The target was a bacterial HTH hxlR-type domain-containing protein: MIMINKDKKVERKVGPQESARMVEVLVGCKWSLTVYQLLAAGINRPGEMVRKTHGLTTKVLNQCLKKNVEFGVLKKQSFAEIPPRVEYEVTELGEQFLSILNALEQLQQQINQAQ

The starting design was a 75-residue minibinder: SQRERRIRKLRRIRDRFKELREEVISLLEAIEEADDDDDDEDSPEGRFKRLLRQVLRSIERKIKKIDRIIRRLES

Structure prediction before any mutation:
């Protein structure tokens, strides 16, 4: 579980170049890894994601979230409140994908250290 | 020896990539067994399978690269 400092904005997460590029190209947004990190820290509302993240705009975030829903990694939940509340969460399949992705990142780091 | 320790470490990393490969293959097979419309590439299941296939290709490239490094160290 990755901890987010409340007083410091999150920077865009850049994973190992080959694996990170694959996710960004296929899902279609460069912020996917960052979104997953925010969700793991319990930040599941788009407005808070934007406020907590340096360089992330609402328009870009919404495109990224939409793509992740289309790929089945995330699901959107809307609540009829005033003002309306929207939250995102990782799907069951998405959890398995993220576990695989985390393992890939860890193994790439081990390769880098072995060289 | 230092060279031998590096080879053993790389072999362990390669073996873990092979295990992860099997996990991805198993997940793909499970989705295909549950998916009544196997040919719909635009469905969420189809898109997710496409994502997993790209992950699988990445893993295979890593295994091949590690094998080349090990061969170089052994020569």
């Amino acid at each position: 579980m990755i901890m987010i400092n409340k007083d410091k904005k999150v920077e865009r997460k850049v994973g190992p170049q080959e694996s990170a590029r694959m996710v960004e190209v296929l899902v279609g947004c460069k912020w996917s890894l960052t979104v997953y990190q925010l969700l793991a820290a319990g930040i599941n509302r788009p407005g808070e994601m934007v406020r907590k993240t340096h360089g992330l705009t609402t328009k870009v975030l919404n495109q990224c979230l939409k793509k992740n829903v289309e790929f089945g990694v995330l699901k959107k939940q809307s609540f009829a409140e005033i003002p309306p509340r929207v939250e995102y969460e990782v799907t069951e399949l998405g959890e398995q994908f993220l576990s695989i992705l985390n393992a890939l990142e860890q193994l790439q780091q081990q390769i880098n250290q072995a060289q | 020896s230092q060279r031998e320790r590096r080879i053993r470490k790389l072999r362990r990393i390669r073996d873990r990539f092979k295990e992860l490969r099997e996990e991805v293959i198993s997940l793909l097979e499970a989705i295909e067994e549950a998916d009544d419309d196997d040919d719909d590439e635009d469905s969420p299941e189809g898109r997710f399978k496409r994502l997993l296939r790209q992950v699988l290709r990445s893993i295979e490239r890593k295994i091949k690269k590690i094998d080349r490094i090990i061969r170089r160290l052994e020569s």

The site was mostly helical. Binder helix 1 lay along target residues L93 to A114, while helix 2 met target E18, M22, L26, F71, V73, F97 and L104, among others. All structures, and all gains, losses and neutral effects described here, were computed rather than measured. Replacements were always in the binder, and the contact partners named for them belong to the target. Each trial was made from, and compared with, the baseline, the best design up to that point.

## Trial 1: I13S, L20V

In helix 1, I13S and L20V shortened residues that had rested on Q110 and I111, and on I100, A103 and L104, respectively. The predicted effect was strongly negative. S13 only grazed I111, V20 kept just L104, and binder K9 and L10 left A114. Lost nonpolar coverage was the likely cause.

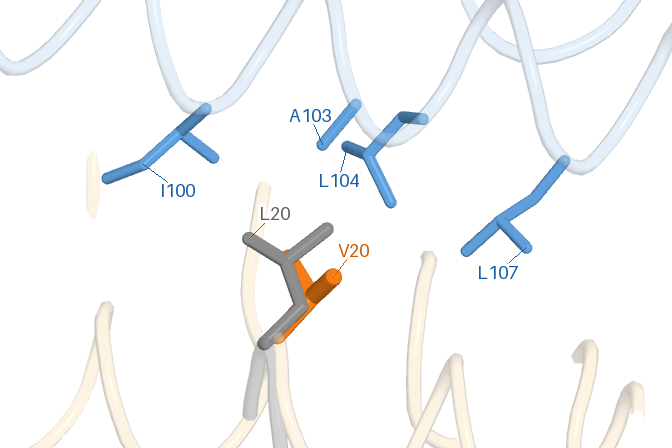
L20V near target I100, A103, L104 and L107, with the old side chain gray, the new one orange and target residues blue. The close-ups each come from a single predicted structure, whose polar contacts are dashed; the text goes by what most predictions agree on, which may be fewer bonds.

## Trial 2: L27I, Q54L, S75A

L27I altered a contact with Q96, Q54L contacts with M22 and L26, and S75A the free terminus. The set was predicted to be tolerated, leaving the baseline unchanged. I27 retained Q96 and L54 retained only L26, suggesting that its contact with M22 was dispensable.

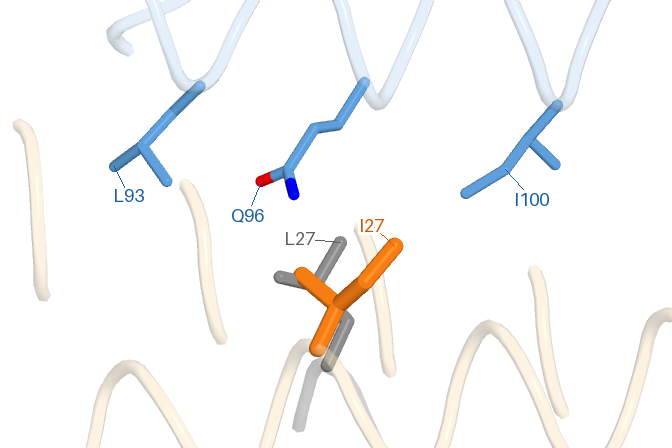
L27I beside target L93, Q96 and I100.

## Trial 3: K9A, I13V, L27R

K9A, I13V and L27R replaced helix 1 residues facing A114, Q110/I111 and Q96, respectively. By the model, binding was about as likely as before. A9 skimmed A114, V13 kept both partners, and R27 hydrogen-bonded to Q96. Valine apparently preserved enough nonpolar surface at position 13.

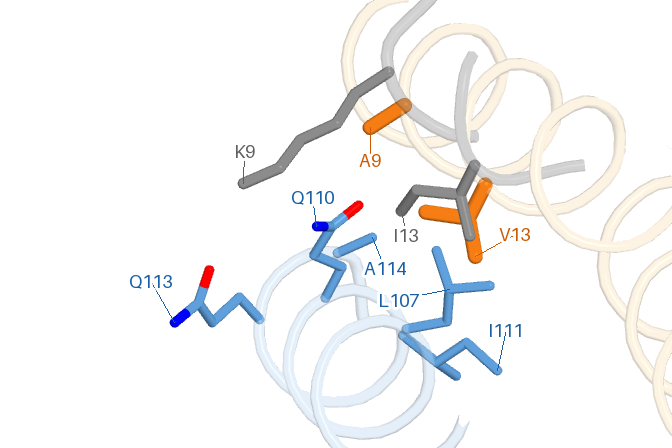
I13V and K9A near target Q110, I111 and A114.

## Trial 4: K9L, L27Y, I59M

K9L, L27Y and I59M changed residues lying against A114, Q96 and L104, respectively. They were expected to hurt considerably. Those contacts survived, but binder L20 lost I100, F48 lost V73 and Q54 lost M22. The new shapes may have disturbed the seating of both helices.

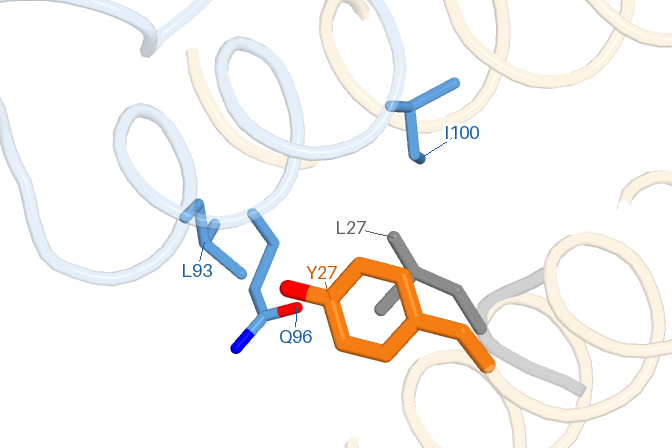
L27Y beside target L93, Q96 and I100.

## Trial 5: R16K, Q54I, V55F

R16K replaced an arginine that touched L107 and hydrogen-bonded to Q110; Q54I and V55F changed helix 2 neighbours of M22. The combination was predicted to be damaging. K16 lost the hydrogen bond. F55 reached S19, F97, I100, L101 and L104, but binder F17 lost L104 and F48 lost V73, so the added ring may have displaced existing packing.

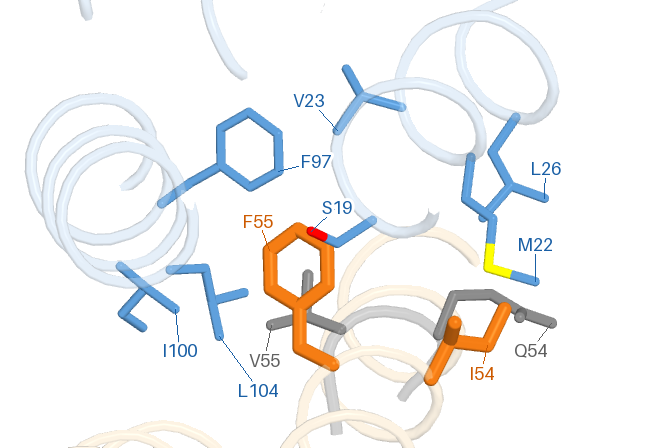
V55F and Q54I among target S19, M22, L26, F97, I100 and L104.

## Trial 6: L20W, R47V

L20W enlarged the residue over I100, A103 and L104, and R47V shortened the one against E70 and F71. The model made this variant far less likely to bind. It could not be placed reliably on the target, so its contacts were unknown. Crowding by tryptophan was one possible explanation.

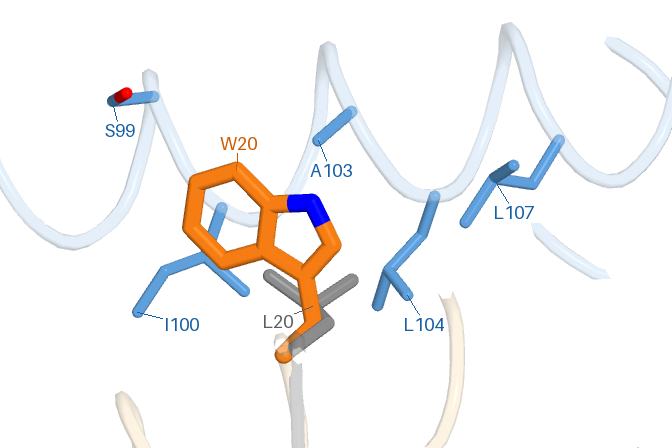
L20W with target I100, A103, L104 and L107.

## Trial 7: R16M, F48W, R50E

R16M replaced the partner of L107 and Q110, F48W the ring on V73, L93 and F97, and R50E a residue brushing L26 and F71. The predicted damage was large. W48 gained a hydrogen bond to the F71 backbone, but M16 lacked the bond to Q110, E50 made no steady contact, and binder I31 left L93. These losses may have outweighed the gain.

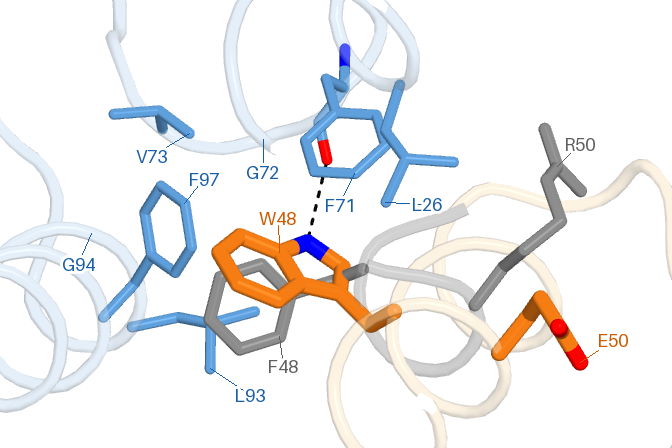
F48W and R50E near target L26, F71, V73, L93 and F97.

## Trial 8: L20Y, K62L

L20Y replaced the leucine on I100, A103 and L104, while K62L replaced a lysine that salt-bridged E18 and hydrogen-bonded to Q108. Binding became much less likely, by the model. Y20 lay on A103 and L107, away from I100 and L104, and L62 touched its partners without polar bonds. Poor ring fit and lost charge pairing were both plausible causes.

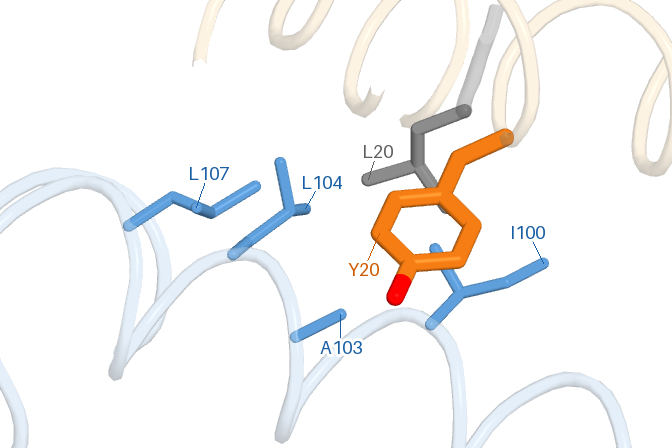
L20Y against target I100, A103, L104 and L107.

## Trial 9: K9Q, D36A

K9Q changed a residue on A114, and D36A a loop residue with no steady partner. The predicted effect was neutral. Q9 kept A114, although binder L10 lost it and I66 lost I111, suggesting some slack at this end of the interface.

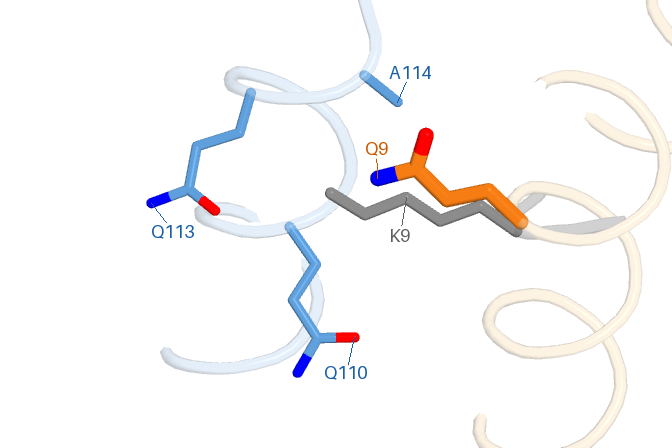
K9Q near target Q110, Q113 and A114.

## Trial 10: L10W, F17Y

L10W enlarged a helix 1 residue touching A114, and F17Y added a hydroxyl to the ring on L104, L107 and I111. The pair was predicted to be advantageous and became the baseline. W10 spread across I111, A114 and Q115, while Y17 kept L107 and I111. Broader coverage of the target's helix end probably helped, though neither replacement was tested alone.

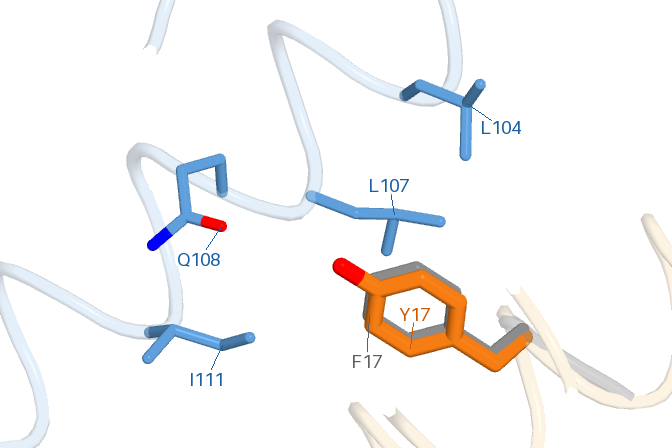
F17Y among target L104, L107, Q108 and I111.

## Trial 11: L20Y, L27S, K65R

L20Y again replaced the leucine on I100, A103 and L104, now with L27S at the Q96 contact and K65R at a glancing contact with E18. The set was expected to hurt. S27 hydrogen-bonded to Q96 and R65 salt-bridged E18, but Y20 again shifted to A103 and L107, and binder R16 lost its bond to Q110. The repeated shift suggested that tyrosine fitted poorly here.

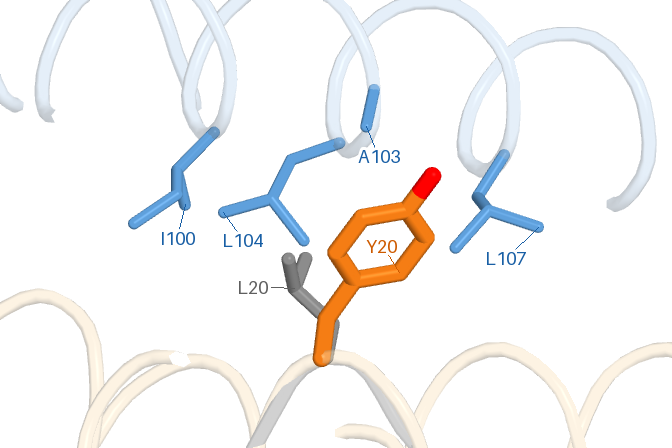
L20Y beside target I100, A103, L104 and L107.

## Trial 12: W10F, Y17F, K49M

W10F reduced the ring on I111, A114 and Q115, Y17F reverted the residue on L107 and I111, and K49M lay outside the interface. The changes were predicted to be tolerated but were not kept. F10 held A114 and Q115, and F17 regained L104. An aromatic ring at position 10 thus seemed more important than the hydroxyl at 17.

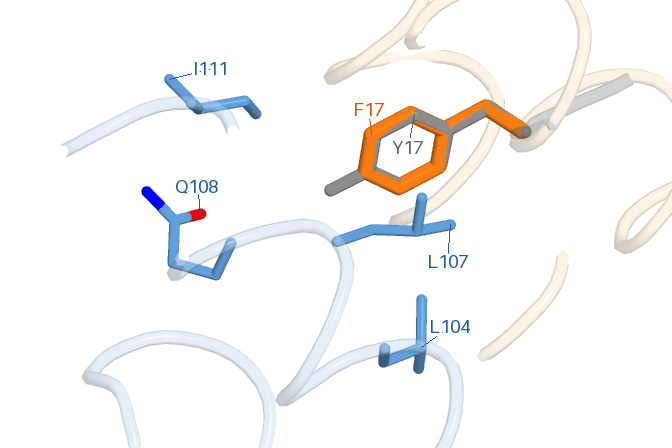
Y17F among target L104, L107, Q108 and I111.

## Trial 13: R16L, I59R

R16L replaced the partner of L107 and Q110, and I59R the isoleucine against L104. The predicted effect was severely negative. No dependable arrangement of the complex emerged. Leucine's side chain cannot hydrogen-bond to Q110, and arginine would bring charge to a nonpolar patch; either could have been responsible.

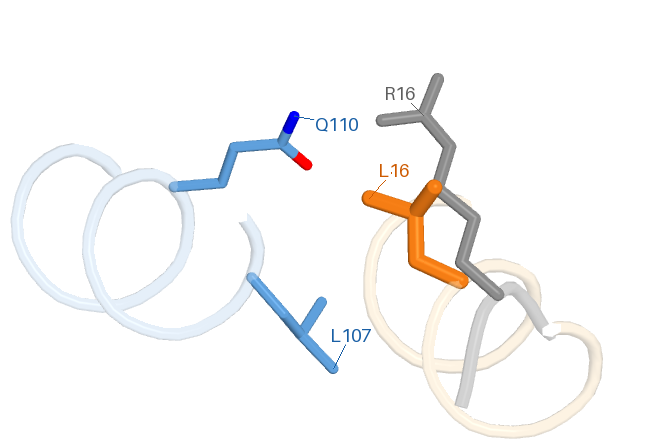
R16L with target L107 and Q110.

## Trial 14: R6K, K9Q

R6K and K9Q changed early helix 1 residues that respectively grazed and rested on A114. They were expected neither to help nor to hurt. Both contacts persisted, consistent with a permissive edge where position 9 needed no charge.

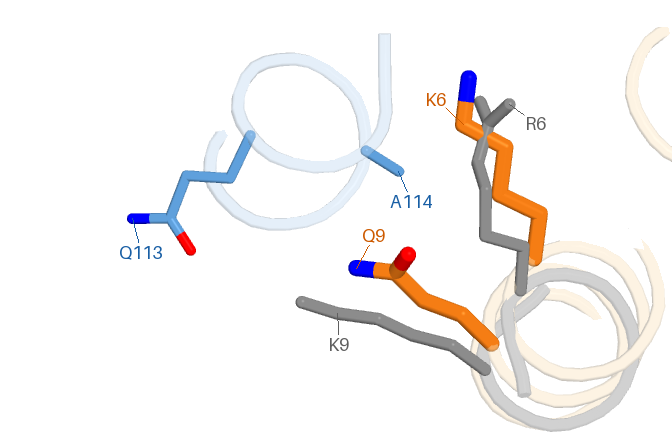
K9Q and R6K near target Q113 and A114.

## Trial 15: R11K, E45V, S58Y

R11K and E45V affected residues without steady partners, while S58Y enlarged a helix 2 serine that scarcely reached M22. The variant was more likely to bind, by the model, and became the baseline. Y58 lay against E18, M22 and L104 and hydrogen-bonded to the S19 backbone, and binder Y17 gained L104. K11 and V45 remained off the interface, making space filling by tyrosine a likely but unisolated explanation.

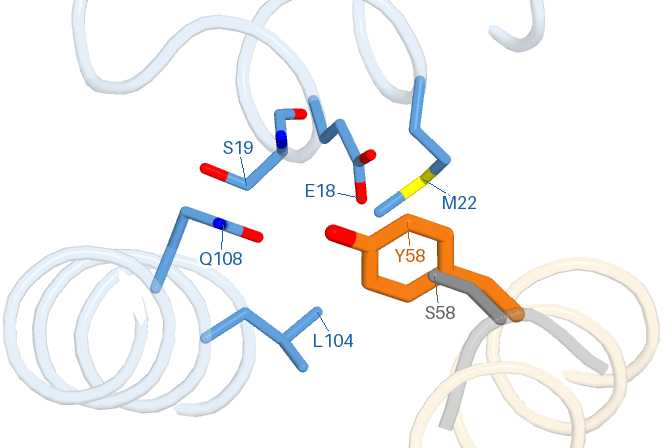
S58Y among target E18, S19, M22, L104 and Q108.

## Trial 16: I31F, L51I, Y58W

I31F changed the contact with L93, L51I those with L26, F71 and F97, and Y58W the tyrosine bonded to S19. Together they were predicted to be damaging. The new residues kept their packing partners, but W58 lacked the backbone hydrogen bond, binder Y17 lost L104, and binder K65 lost a salt bridge to E18. The larger ring may have fitted less precisely.

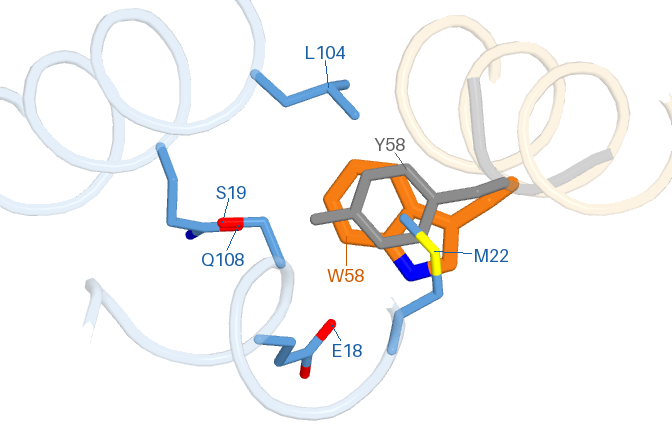
Y58W among target E18, S19, M22, L104 and Q108.

## Trial 17: R16E, L27K, F48A

R16E reversed the charge beside L107 and Q110, L27K changed the Q96 contact, and F48A removed the ring from V73, L93 and F97. The predicted effect was negative. K27 reached Q96 and I100, but E16 lost the bond to Q110 and A48 retained only L93, probably leaving that hydrophobic patch underfilled.

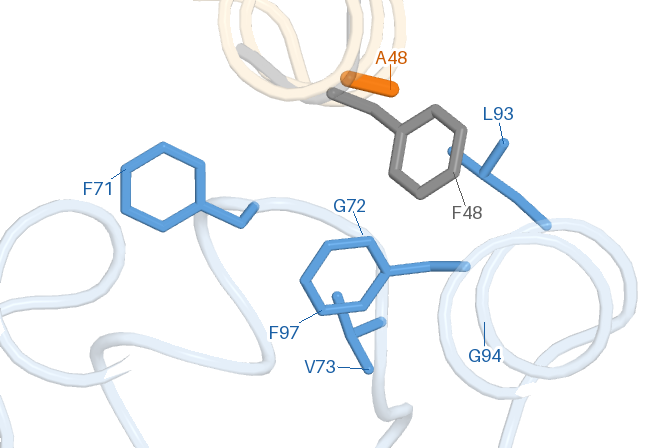
F48A near target F71, V73, L93 and F97.

## Trial 18: L27K, F48V, L52I

L27K again changed the Q96 contact, F48V replaced the ring on V73, L93 and F97, and L52I altered a residue skimming F97 and I100. This set was expected to hurt greatly. K27 and I52 both met I100, which binder L20 lost. V48 touched only G72 and L93, and binder Y58 lost its bond to S19. Removing the ring may have unsettled helix 2.

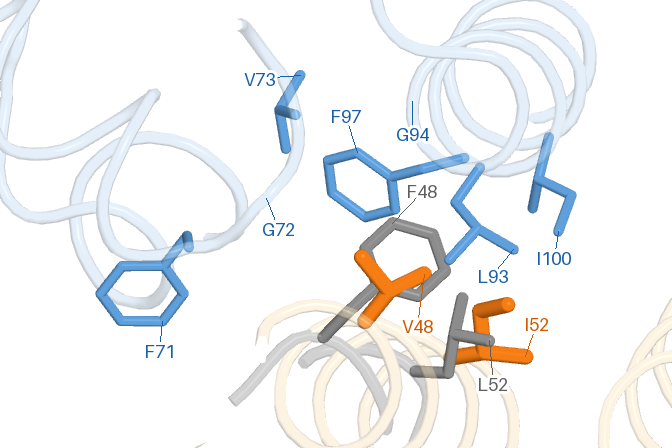
F48V and L52I near target G72, V73, L93, F97 and I100.

## Trial 19: L27K, Q54G, K64R

L27K replaced the leucine on Q96, Q54G removed the side chain on L26, and K64R changed a residue with no steady partner. The predicted effect was positive, and all three were kept. K27 spanned Q96 and I100, G54 hardly touched L26, and R64 stayed free. Lysine's long carbon chain may have added useful packing, but the contacts did not clearly explain the gain.

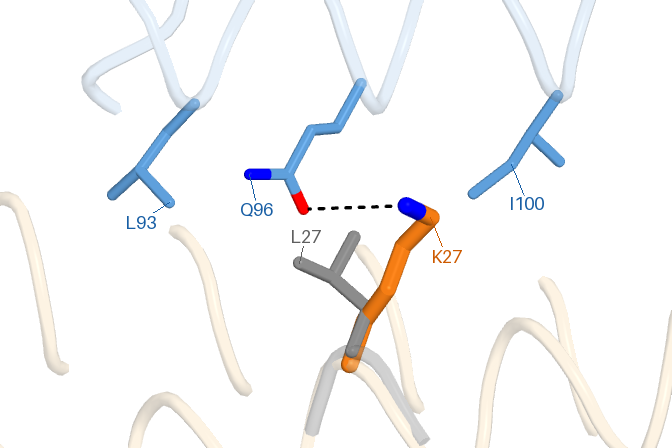
L27K beside target L93, Q96 and I100.

## The resulting design

The best design came from trial 19 and was, by the model, far more likely to bind than the start. It carried L10W, R11K, F17Y, L27K, E45V, Q54G, S58Y and K64R: SQRERRIRKWKRIRDRYKELREEVISKLEAIEEADDDDDDEDSPVGRFKRLLRGVLRYIERKIRKIDRIIRRLES

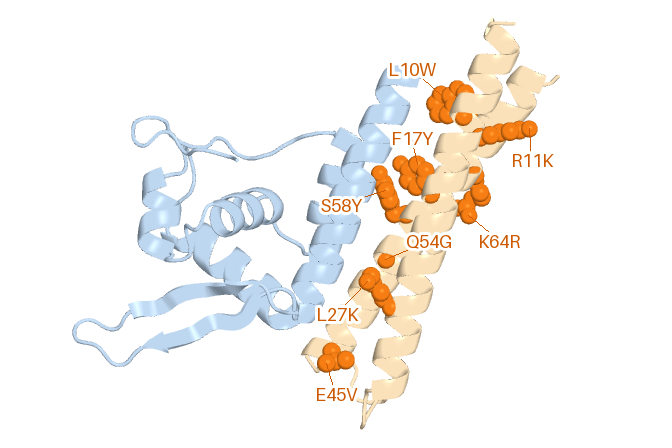
The final complex, with the target pale blue, the binder pale orange and side chains differing from the start as orange spheres.

## What the predictions favored

The predictions favored closely fitted nonpolar side chains flanked by specific polar bonds, although grouped replacements made each positional preference an inference. On binder helix 1, this meant an aromatic residue at 10 over target A114 and Q115, isoleucine or valine at 13, arginine at 16 to bond with target Q110, phenylalanine or tyrosine at 17, and leucine at 20 against target A103 and L104. On helix 2, it meant phenylalanine at 48 on target V73, L93 and F97, tyrosine at 58 to cover target M22 and bond with the S19 backbone, isoleucine at 59, and lysine at 62 opposite target E18.

Binder positions 9, 27 and 54 accepted varied side chains. The predictions disfavored designs that shrank or enlarged binder L20 or F48, replaced R16 or I59, or put serine at 13, phenylalanine at 55, tryptophan at 58 or leucine at 62. Added bulk appeared useful where it covered open target surface while leaving the main contacts in place.